# A Nanobody at the Surface of Helicobacter Thioredoxin

Let's begin with a tryptophan. It sits in a loop of our target, thioredoxin from Helicobacter, offering a broad ring to pack against and a nitrogen that can donate a hydrogen bond. Every structure and outcome we discuss is a computed prediction, and none comes from an experiment.

Here is the target: MIENIDSKRFYEVIKQGCVVVDFSAPWCPDCRAIDPMLEVLAQEFAGKITIFKVSFDTQTHLKDELNIRKIPTLIFYKDGKEVGERLIEPHSIESIRSAFNTLL

And here is our starting nanobody: EVQLVESGGGLVQPGRSLTLSCAASGFTSNFKMMGWYRQAPGKQRELVAAILPGGTNYADSVKGRFTISRDNAKNSIYLQMNSLRPEDTALYYCAIYAEPLGSGGGGDGEMYWGQGTQVTVSS

Modelled complex:
Amino acid sequence: MIENIDSKRFYEVIKQGCVVVDFSAPWCPDCRAIDPMLEVLAQEFAGKITIFKVSFDTQTHLKDELNIRKIPTLIFYKDGKEVGERLIEPHSIESIRSAFNTLL
Amino acid sequence: EVQLVESGGGLVQPGRSLTLSCAASGFTSNFKMMGWYRQAPGKQRELVAAILPGGTNYADSVKGRFTISRDNAKNSIYLQMNSLRPEDTALYYCAIYAEPLGSGGGGDGEMYWGQGTQVTVSS
């Protein structure tokens, strides 16, 4: 189960390891479409990559600070640093898996 | 300018009903989401119910008890709250995710919030 976090926890969890953050909203259809893909990948990369979810709709300051304009947006962190390209509105598990492999 | 005004809150006994109203103006007819959120003291704001072009969405805790609806002619959305419980006590906010009037369209939306209306469910 992917944990939903606020901005305070966001800055805590990205500090170490390989972390993927999914900016989403509960009403967002495209976000709901990738949820099962992220659950599969969370299991597939268990122990290597941790996935978290942030509510775009209520975390306004974090959204603005990170310049998140569209949802779902996946951001990749390695030991506290944003790495690679963000995935904006991804729609295939293969594109997400490829980004996960690059993160490692 | 987007404006949202909530009304209909109050103090009610458990098991009773309330209807919340939200008058909205200042956005394009192509909204991405209109809905209700709530925030209890010390808690984060959470989605209660939403209307999207493709349908409705409800929090699991309110399914079967709450109904969201919209009156396009009045630019209003409503939340019918039945079988109220003490845990429904919160400040209820009307919210819209939409492009503001005068934007180019086809792109990013913004979240707009009302000031909130208090619902208290207590004996």

We number each chain sequentially, without an antibody scheme, which makes that tryptophan Trp27. Around it gather the binder's Met33 from CDR1, Leu52 from CDR2, Tyr97 from CDR3, and framework residues Tyr37 and Leu47. Further along CDR3, Asp108 meets target Arg69. Every mutation is in the binder, and each candidate is built on the running best and compared with it.

## The loops facing Trp27 and Arg69

We start with tyrosine in place of Asn57, a CDR2 residue grazing target Pro26 and Trp27, and tryptophan in place of Tyr97, which lies against target Trp27 and Phe56. The candidate ranks far worse than the starting design. No reliable pose emerges, so contacts cannot tell us why.

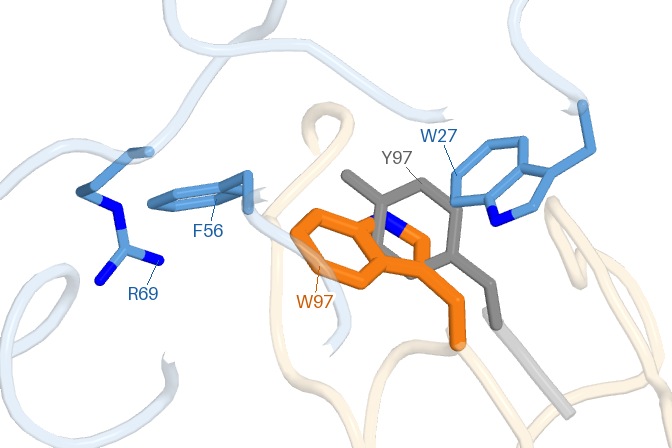
Tryptophan in place of Tyr97 near target Trp27, Phe56 and Arg69, with the old side chain gray, the new one orange and target residues blue. Each close-up shows one of several predicted models, with close polar atoms joined by dashes; the text follows the consensus of the predictions, so the two can differ.

Now take proline in place of Leu101, a CDR3 residue with no lasting target contact. This ranks better and becomes the running best. Proline makes no lasting contact either, but binder Gly109 gains a backbone-to-backbone hydrogen bond with target Arg69. Proline restricts its own backbone, so it may help shape the loop.

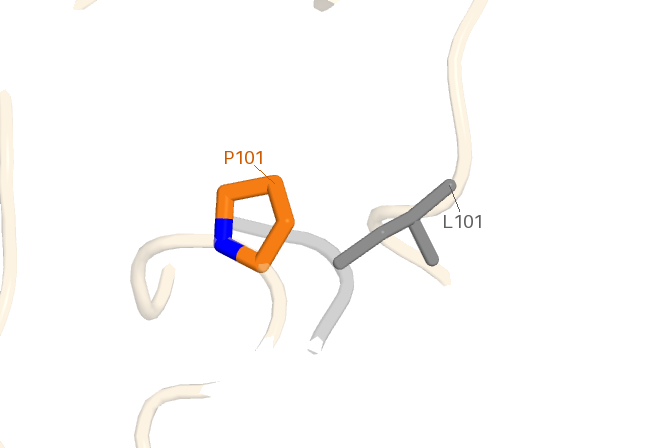
Proline in place of Leu101, with the old binder laid onto the new pose and no target residue close enough to draw.

Consider aspartate in place of Gly54, in CDR2 and mostly clear of the target, with glutamine in place of Gly109, that backbone partner of Arg69. Binding is far less likely, by the model. The new residues only graze target Pro29 and Arg69, respectively, and binder Gly106 loses a backbone hydrogen bond to target Lys70. A side chain at 109 may distort the loop.

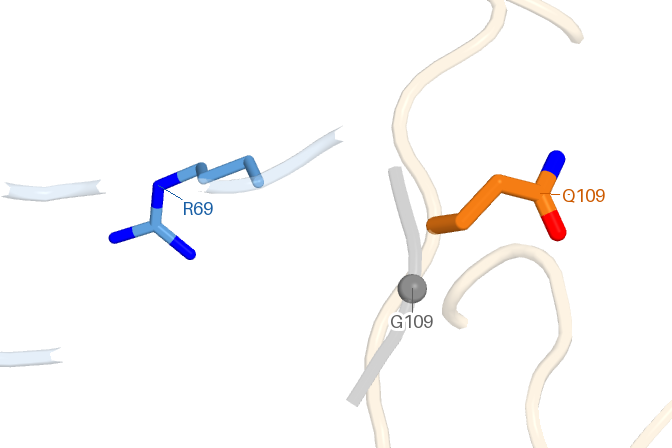
Glutamine in place of Gly109, beside target Arg69.

Next comes tyrosine in place of Asn57, now resting on target Trp27, with arginine in place of Glu99, a CDR3 residue without a steady partner. The pair is predicted to be very damaging. Tyr57 meets target Pro26 instead, Arg99 finds no partner, and the backbone bonds to target Arg69 and Lys70 disappear. Either mutation could be displacing CDR3.

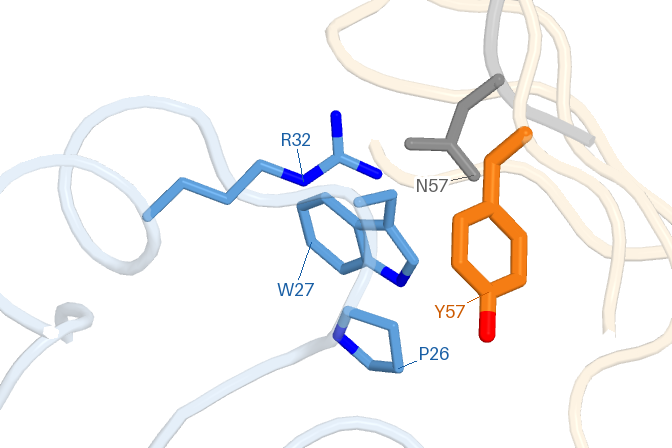
Tyrosine in place of Asn57, near target Pro26, Trp27 and Arg32.

## The basic patch at Arg69 and Lys70

What about aspartate in place of Asn57, on target Trp27, and asparagine in place of Asp108, which forms a salt bridge with target Arg69? This ranks far worse. Position 57 trades its packing for a salt bridge to target Arg32, while Asn108 touches Arg69 without the charge pairing. The new bridge apparently cannot repay those losses.

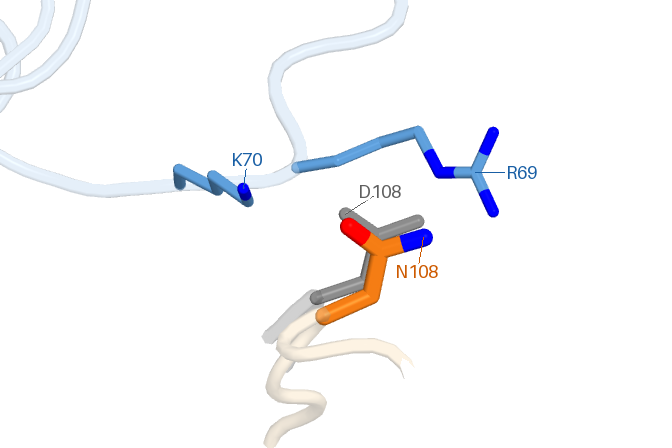
Asparagine in place of Asp108, beside target Arg69 and Lys70.

Here we have tyrosine in place of Asp108 and valine in place of Gly109, the salt bridge and backbone partners of target Arg69. The model finds binding much less likely. It settles on no dependable pose; lost charge and lost flexibility are both plausible causes.

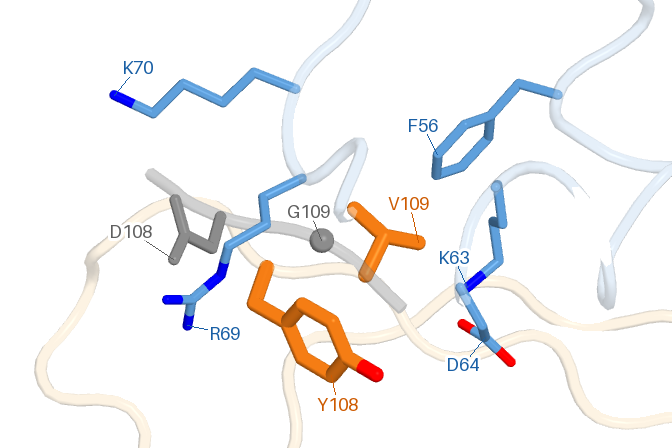
Tyrosine in place of Asp108 and valine in place of Gly109, near target Phe56, Lys63, Arg69 and Lys70.

Another candidate has valine in place of Gly106, whose backbone bonds to target Lys70, and arginine in place of Asp108, the partner of target Arg69. It ranks far worse. Without a trustworthy pose we can only suspect that a positive charge sits badly beside two others, or that valine strains the loop.

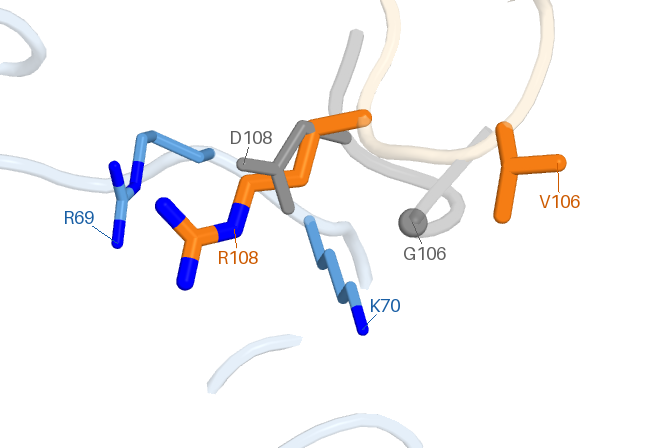
Arginine in place of Asp108 and valine in place of Gly106, laid onto the earlier design's pose beside target Arg69 and Lys70.

## Around Trp27, Pro29 and Phe56

Take threonine in place of Leu52, which covers target Trp27 and Pro29, and tryptophan in place of Gly109, bonded to target Arg69. The prediction is that this is damaging. Thr52 keeps only Trp27, Trp109 merely brushes Arg69, and the bond to target Lys70 goes, although framework Gln44 gains one to target Gln59. The lost backbone bonds may matter more.

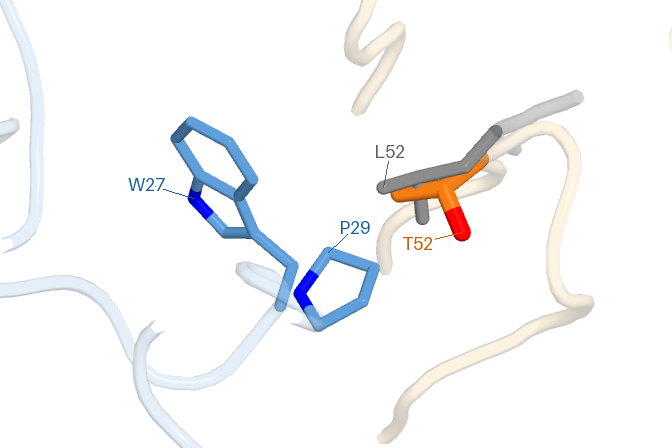
Threonine in place of Leu52, beside target Trp27 and Pro29.

Now we try a single mutation, tryptophan in place of Tyr97, against target Trp27 and Phe56. It ranks far worse. The larger ring keeps both contacts and adds target Ile71, yet binder Gly106 loses its bond to target Lys70. In this setting, extra packing may come at the loop's expense.

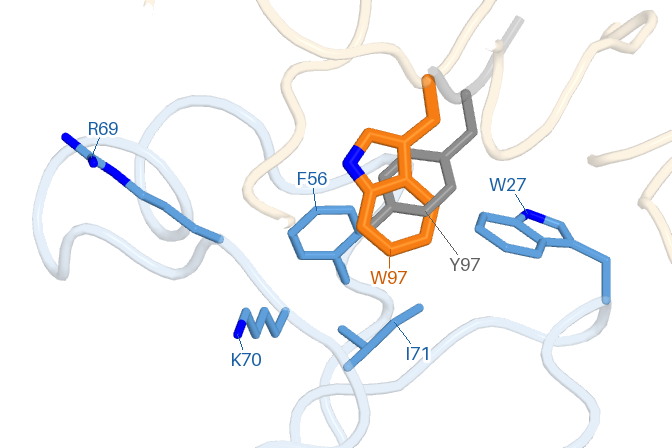
Tryptophan in place of Tyr97, among target Trp27, Phe56, Lys70 and Ile71.

Then comes aspartate in place of Asn57, on target Trp27, with valine in place of Met111, a CDR3 residue leaning on the target's own Asp57. This is predicted to be severely damaging. The pose is too uncertain to reveal a cause.

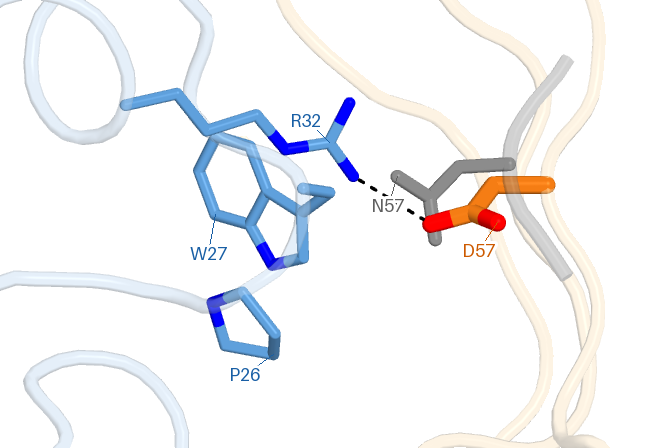
Aspartate in place of Asn57, near target Pro26, Trp27 and Arg32.

Suppose we put asparagine in place of Tyr97, on target Trp27 and Phe56, and phenylalanine in place of Asp108, paired with target Arg69. The candidate ranks worse. Asn97 retains only Trp27, while Phe108 reaches target Trp27, Phe56, Lys63 and Ile71. New backbone bonds to Arg69 form, but the salt bridge and the bonds from binder Gly106 and Gly109 vanish. Phenylalanine may be filling the space tyrosine leaves, with only partial compensation.

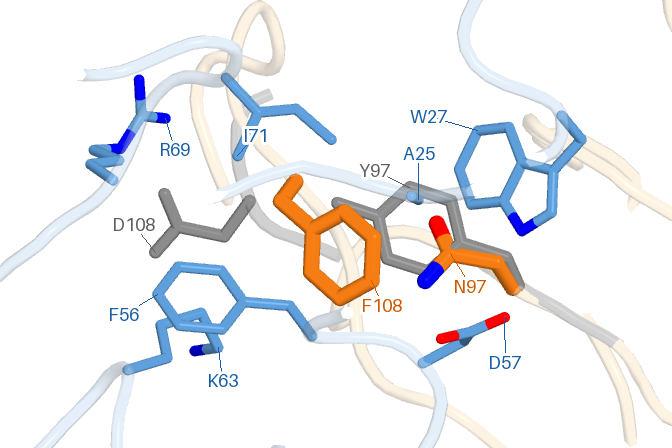
Phenylalanine in place of Asp108 and asparagine in place of Tyr97 near target Trp27, Phe56 and Arg69, with the old binder laid onto the new pose.

Next is threonine in place of Leu52, on target Trp27 and Pro29, with aspartate in place of Gly54, which has no steady partner. This is predicted to be advantageous, and both join Pro101 in the running best. Thr52 holds Trp27 while Asp54 takes over Pro29, so they seem to share leucine's job. Their earlier appearances each include a mutation at Gly109, which may explain those results.

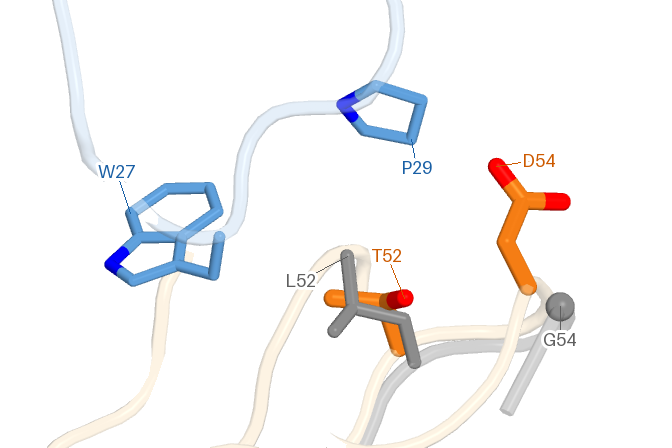
Threonine in place of Leu52 and aspartate in place of Gly54, beside target Trp27 and Pro29.

## Where the binder's loops meet

We move to leucine in place of Met33 and serine in place of Asn57, both in contact with target Trp27. By the model, this candidate is far less likely to bind. No convincing pose results, so poorer coverage of the ring is only a guess.

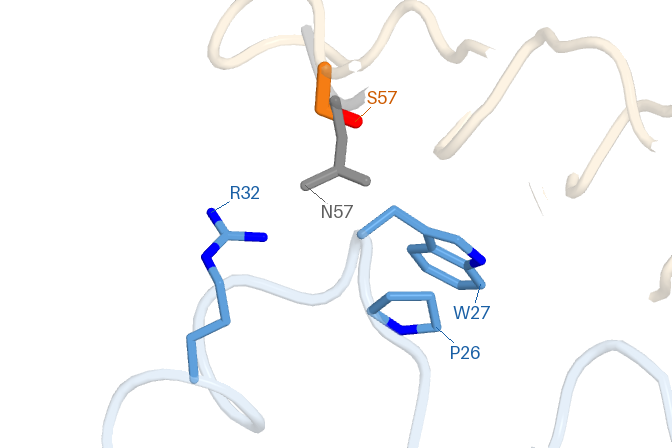
Serine in place of Asn57, near target Pro26, Trp27 and Arg32.

How about phenylalanine in place of Met33, on target Trp27, and tryptophan in place of Tyr97, on target Trp27 and Phe56? The pair ranks far worse. Those contacts survive, and Trp97 adds target Arg69 and Lys70. But binder Leu47, Asn57 and Met111 lose their packing on target Pro26, Trp27 and Asp57, respectively. Two larger rings may push their neighbours away.

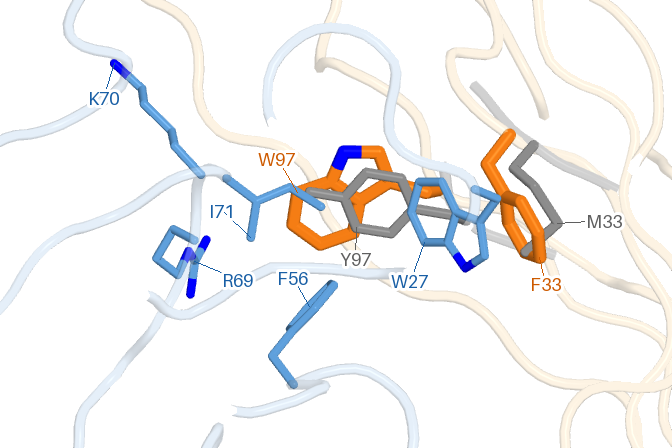
Tryptophan in place of Tyr97 and phenylalanine in place of Met33, near target Trp27, Phe56, Arg69 and Lys70.

Here is tryptophan in place of Gly109, the backbone partner of target Arg69, by itself. It is predicted to be very damaging. The bonds from the binder's backbone to target Arg69 and Lys70 are lost, even as binder Tyr97 gains one to Arg69's backbone. This suggests that the loop depends on glycine's small size or flexibility.

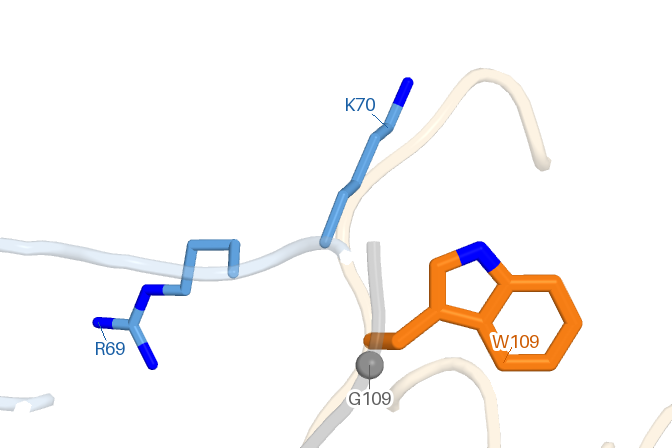
Tryptophan in place of Gly109, beside target Arg69 and Lys70.

Now consider tyrosine in place of Asn57, on target Trp27, with tryptophan in place of Tyr97, on target Trp27 and Phe56. This ranks better, and both mutations enter the running best. Tyr57 spans target Pro26 and Trp27, while Trp97 spans Trp27, Phe56 and Arg69. Remember that this same pair ranks far worse on the starting design. Perhaps Pro101, Thr52 and Asp54 now let the rings fit, though we cannot credit either ring alone.

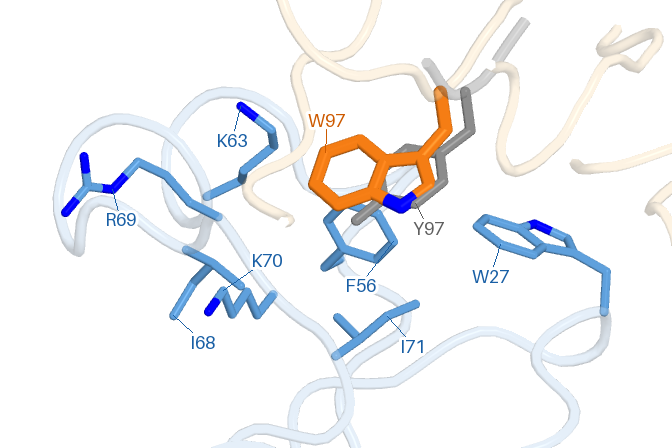
Tryptophan in place of Tyr97, among target Trp27, Phe56, Arg69 and their neighbours.

Take leucine in place of Met33, against target Trp27, as a single mutation. Binding becomes much less likely, by the model, and the pose is unreliable. Both residues are hydrophobic, so methionine's flexible, unbranched shape is probably what suits the ring.

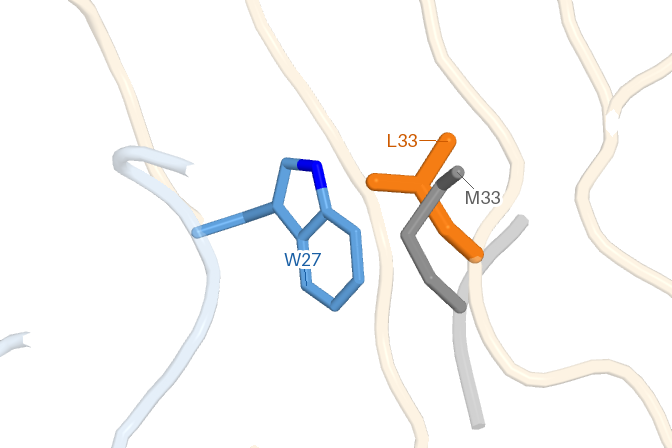
Leucine in place of Met33, beside target Trp27.

Then we have phenylalanine in place of Asp108, which now forms salt bridges with both target Arg69 and Lys70. It ranks far worse. The ring touches both, along with target Phe56 and Lys63, but the bridges are gone, as is the bond from binder Gln44 to target Gln59. Added packing seems a poor substitute for complementary charge.

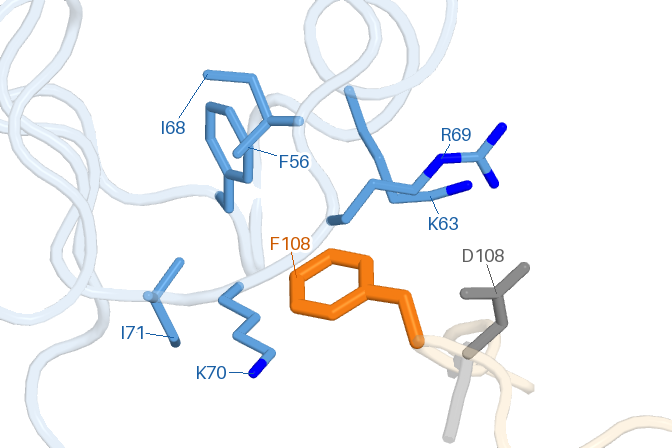
Phenylalanine in place of Asp108 near target Phe56, Lys63, Arg69 and Lys70, with the old binder laid onto the new pose.

Consider phenylalanine in place of Met33, on target Trp27, with valine in place of Met111, on target Asp57. The combination is predicted to be highly damaging. No credible pose is available to explain it, though it fits a preference for methionine at 33.

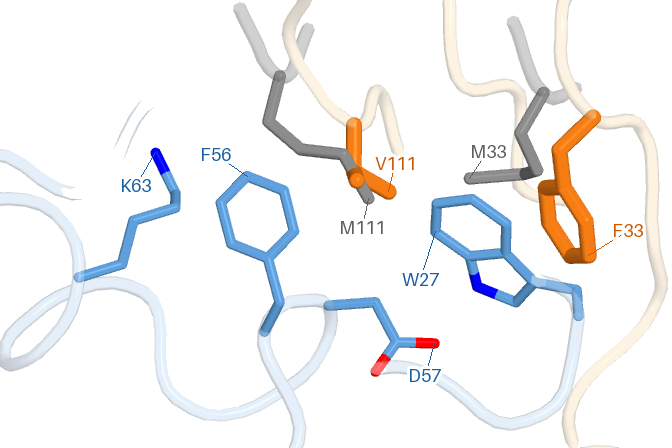
Valine in place of Met111 and phenylalanine in place of Met33, near target Trp27, Phe56, Asp57 and Lys63.

## The whole interface

The overall best carries Thr52, Asp54, Tyr57, Trp97 and Pro101. It ranks far better than the starting design, and its interface is predicted with confidence.

Here is its sequence: EVQLVESGGGLVQPGRSLTLSCAASGFTSNFKMMGWYRQAPGKQRELVAAITPDGTYYADSVKGRFTISRDNAKNSIYLQMNSLRPEDTALYYCAIWAEPPGSGGGGDGEMYWGQGTQVTVSS

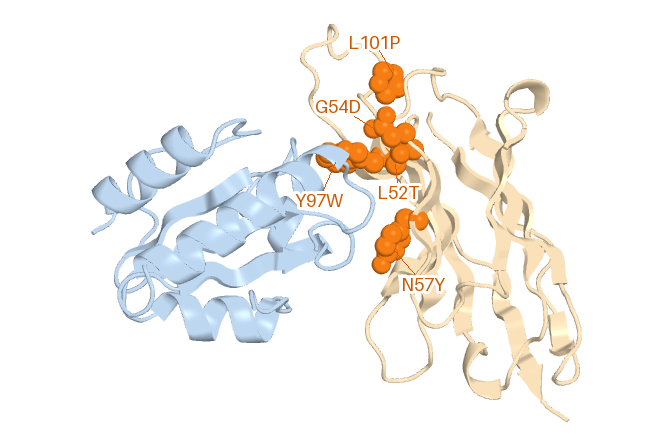
The whole final complex, with the target pale blue, the binder pale orange and side chains that differ from the start as orange spheres.

So what does this target want from a binder? The predictions favor enclosing target Trp27 with binder Met33, Leu47, Ala50, Thr52, Tyr57 and Trp97, with Asp54 beside target Pro29. The framework contributes hydrogen bonds too, from Tyr37 to target Trp27 and Asp57, and from Gln44 to target Asp6 and Gln59, though no candidate tests those positions.

At target Arg69 and Lys70, the predictions favor a negative side chain at binder position 108, flanked by glycines at 106 and 109 that bond through their backbones. Proline at 101 appears to help indirectly.

They disfavor removing that negative charge, adding a side chain at 109, or exchanging Met33 for a branched or aromatic residue, even when new contacts appear. And they favor Tyr57 and Trp97 only as a pair, with Thr52, Asp54 and Pro101 already present, so judge each large ring together with the loops around it.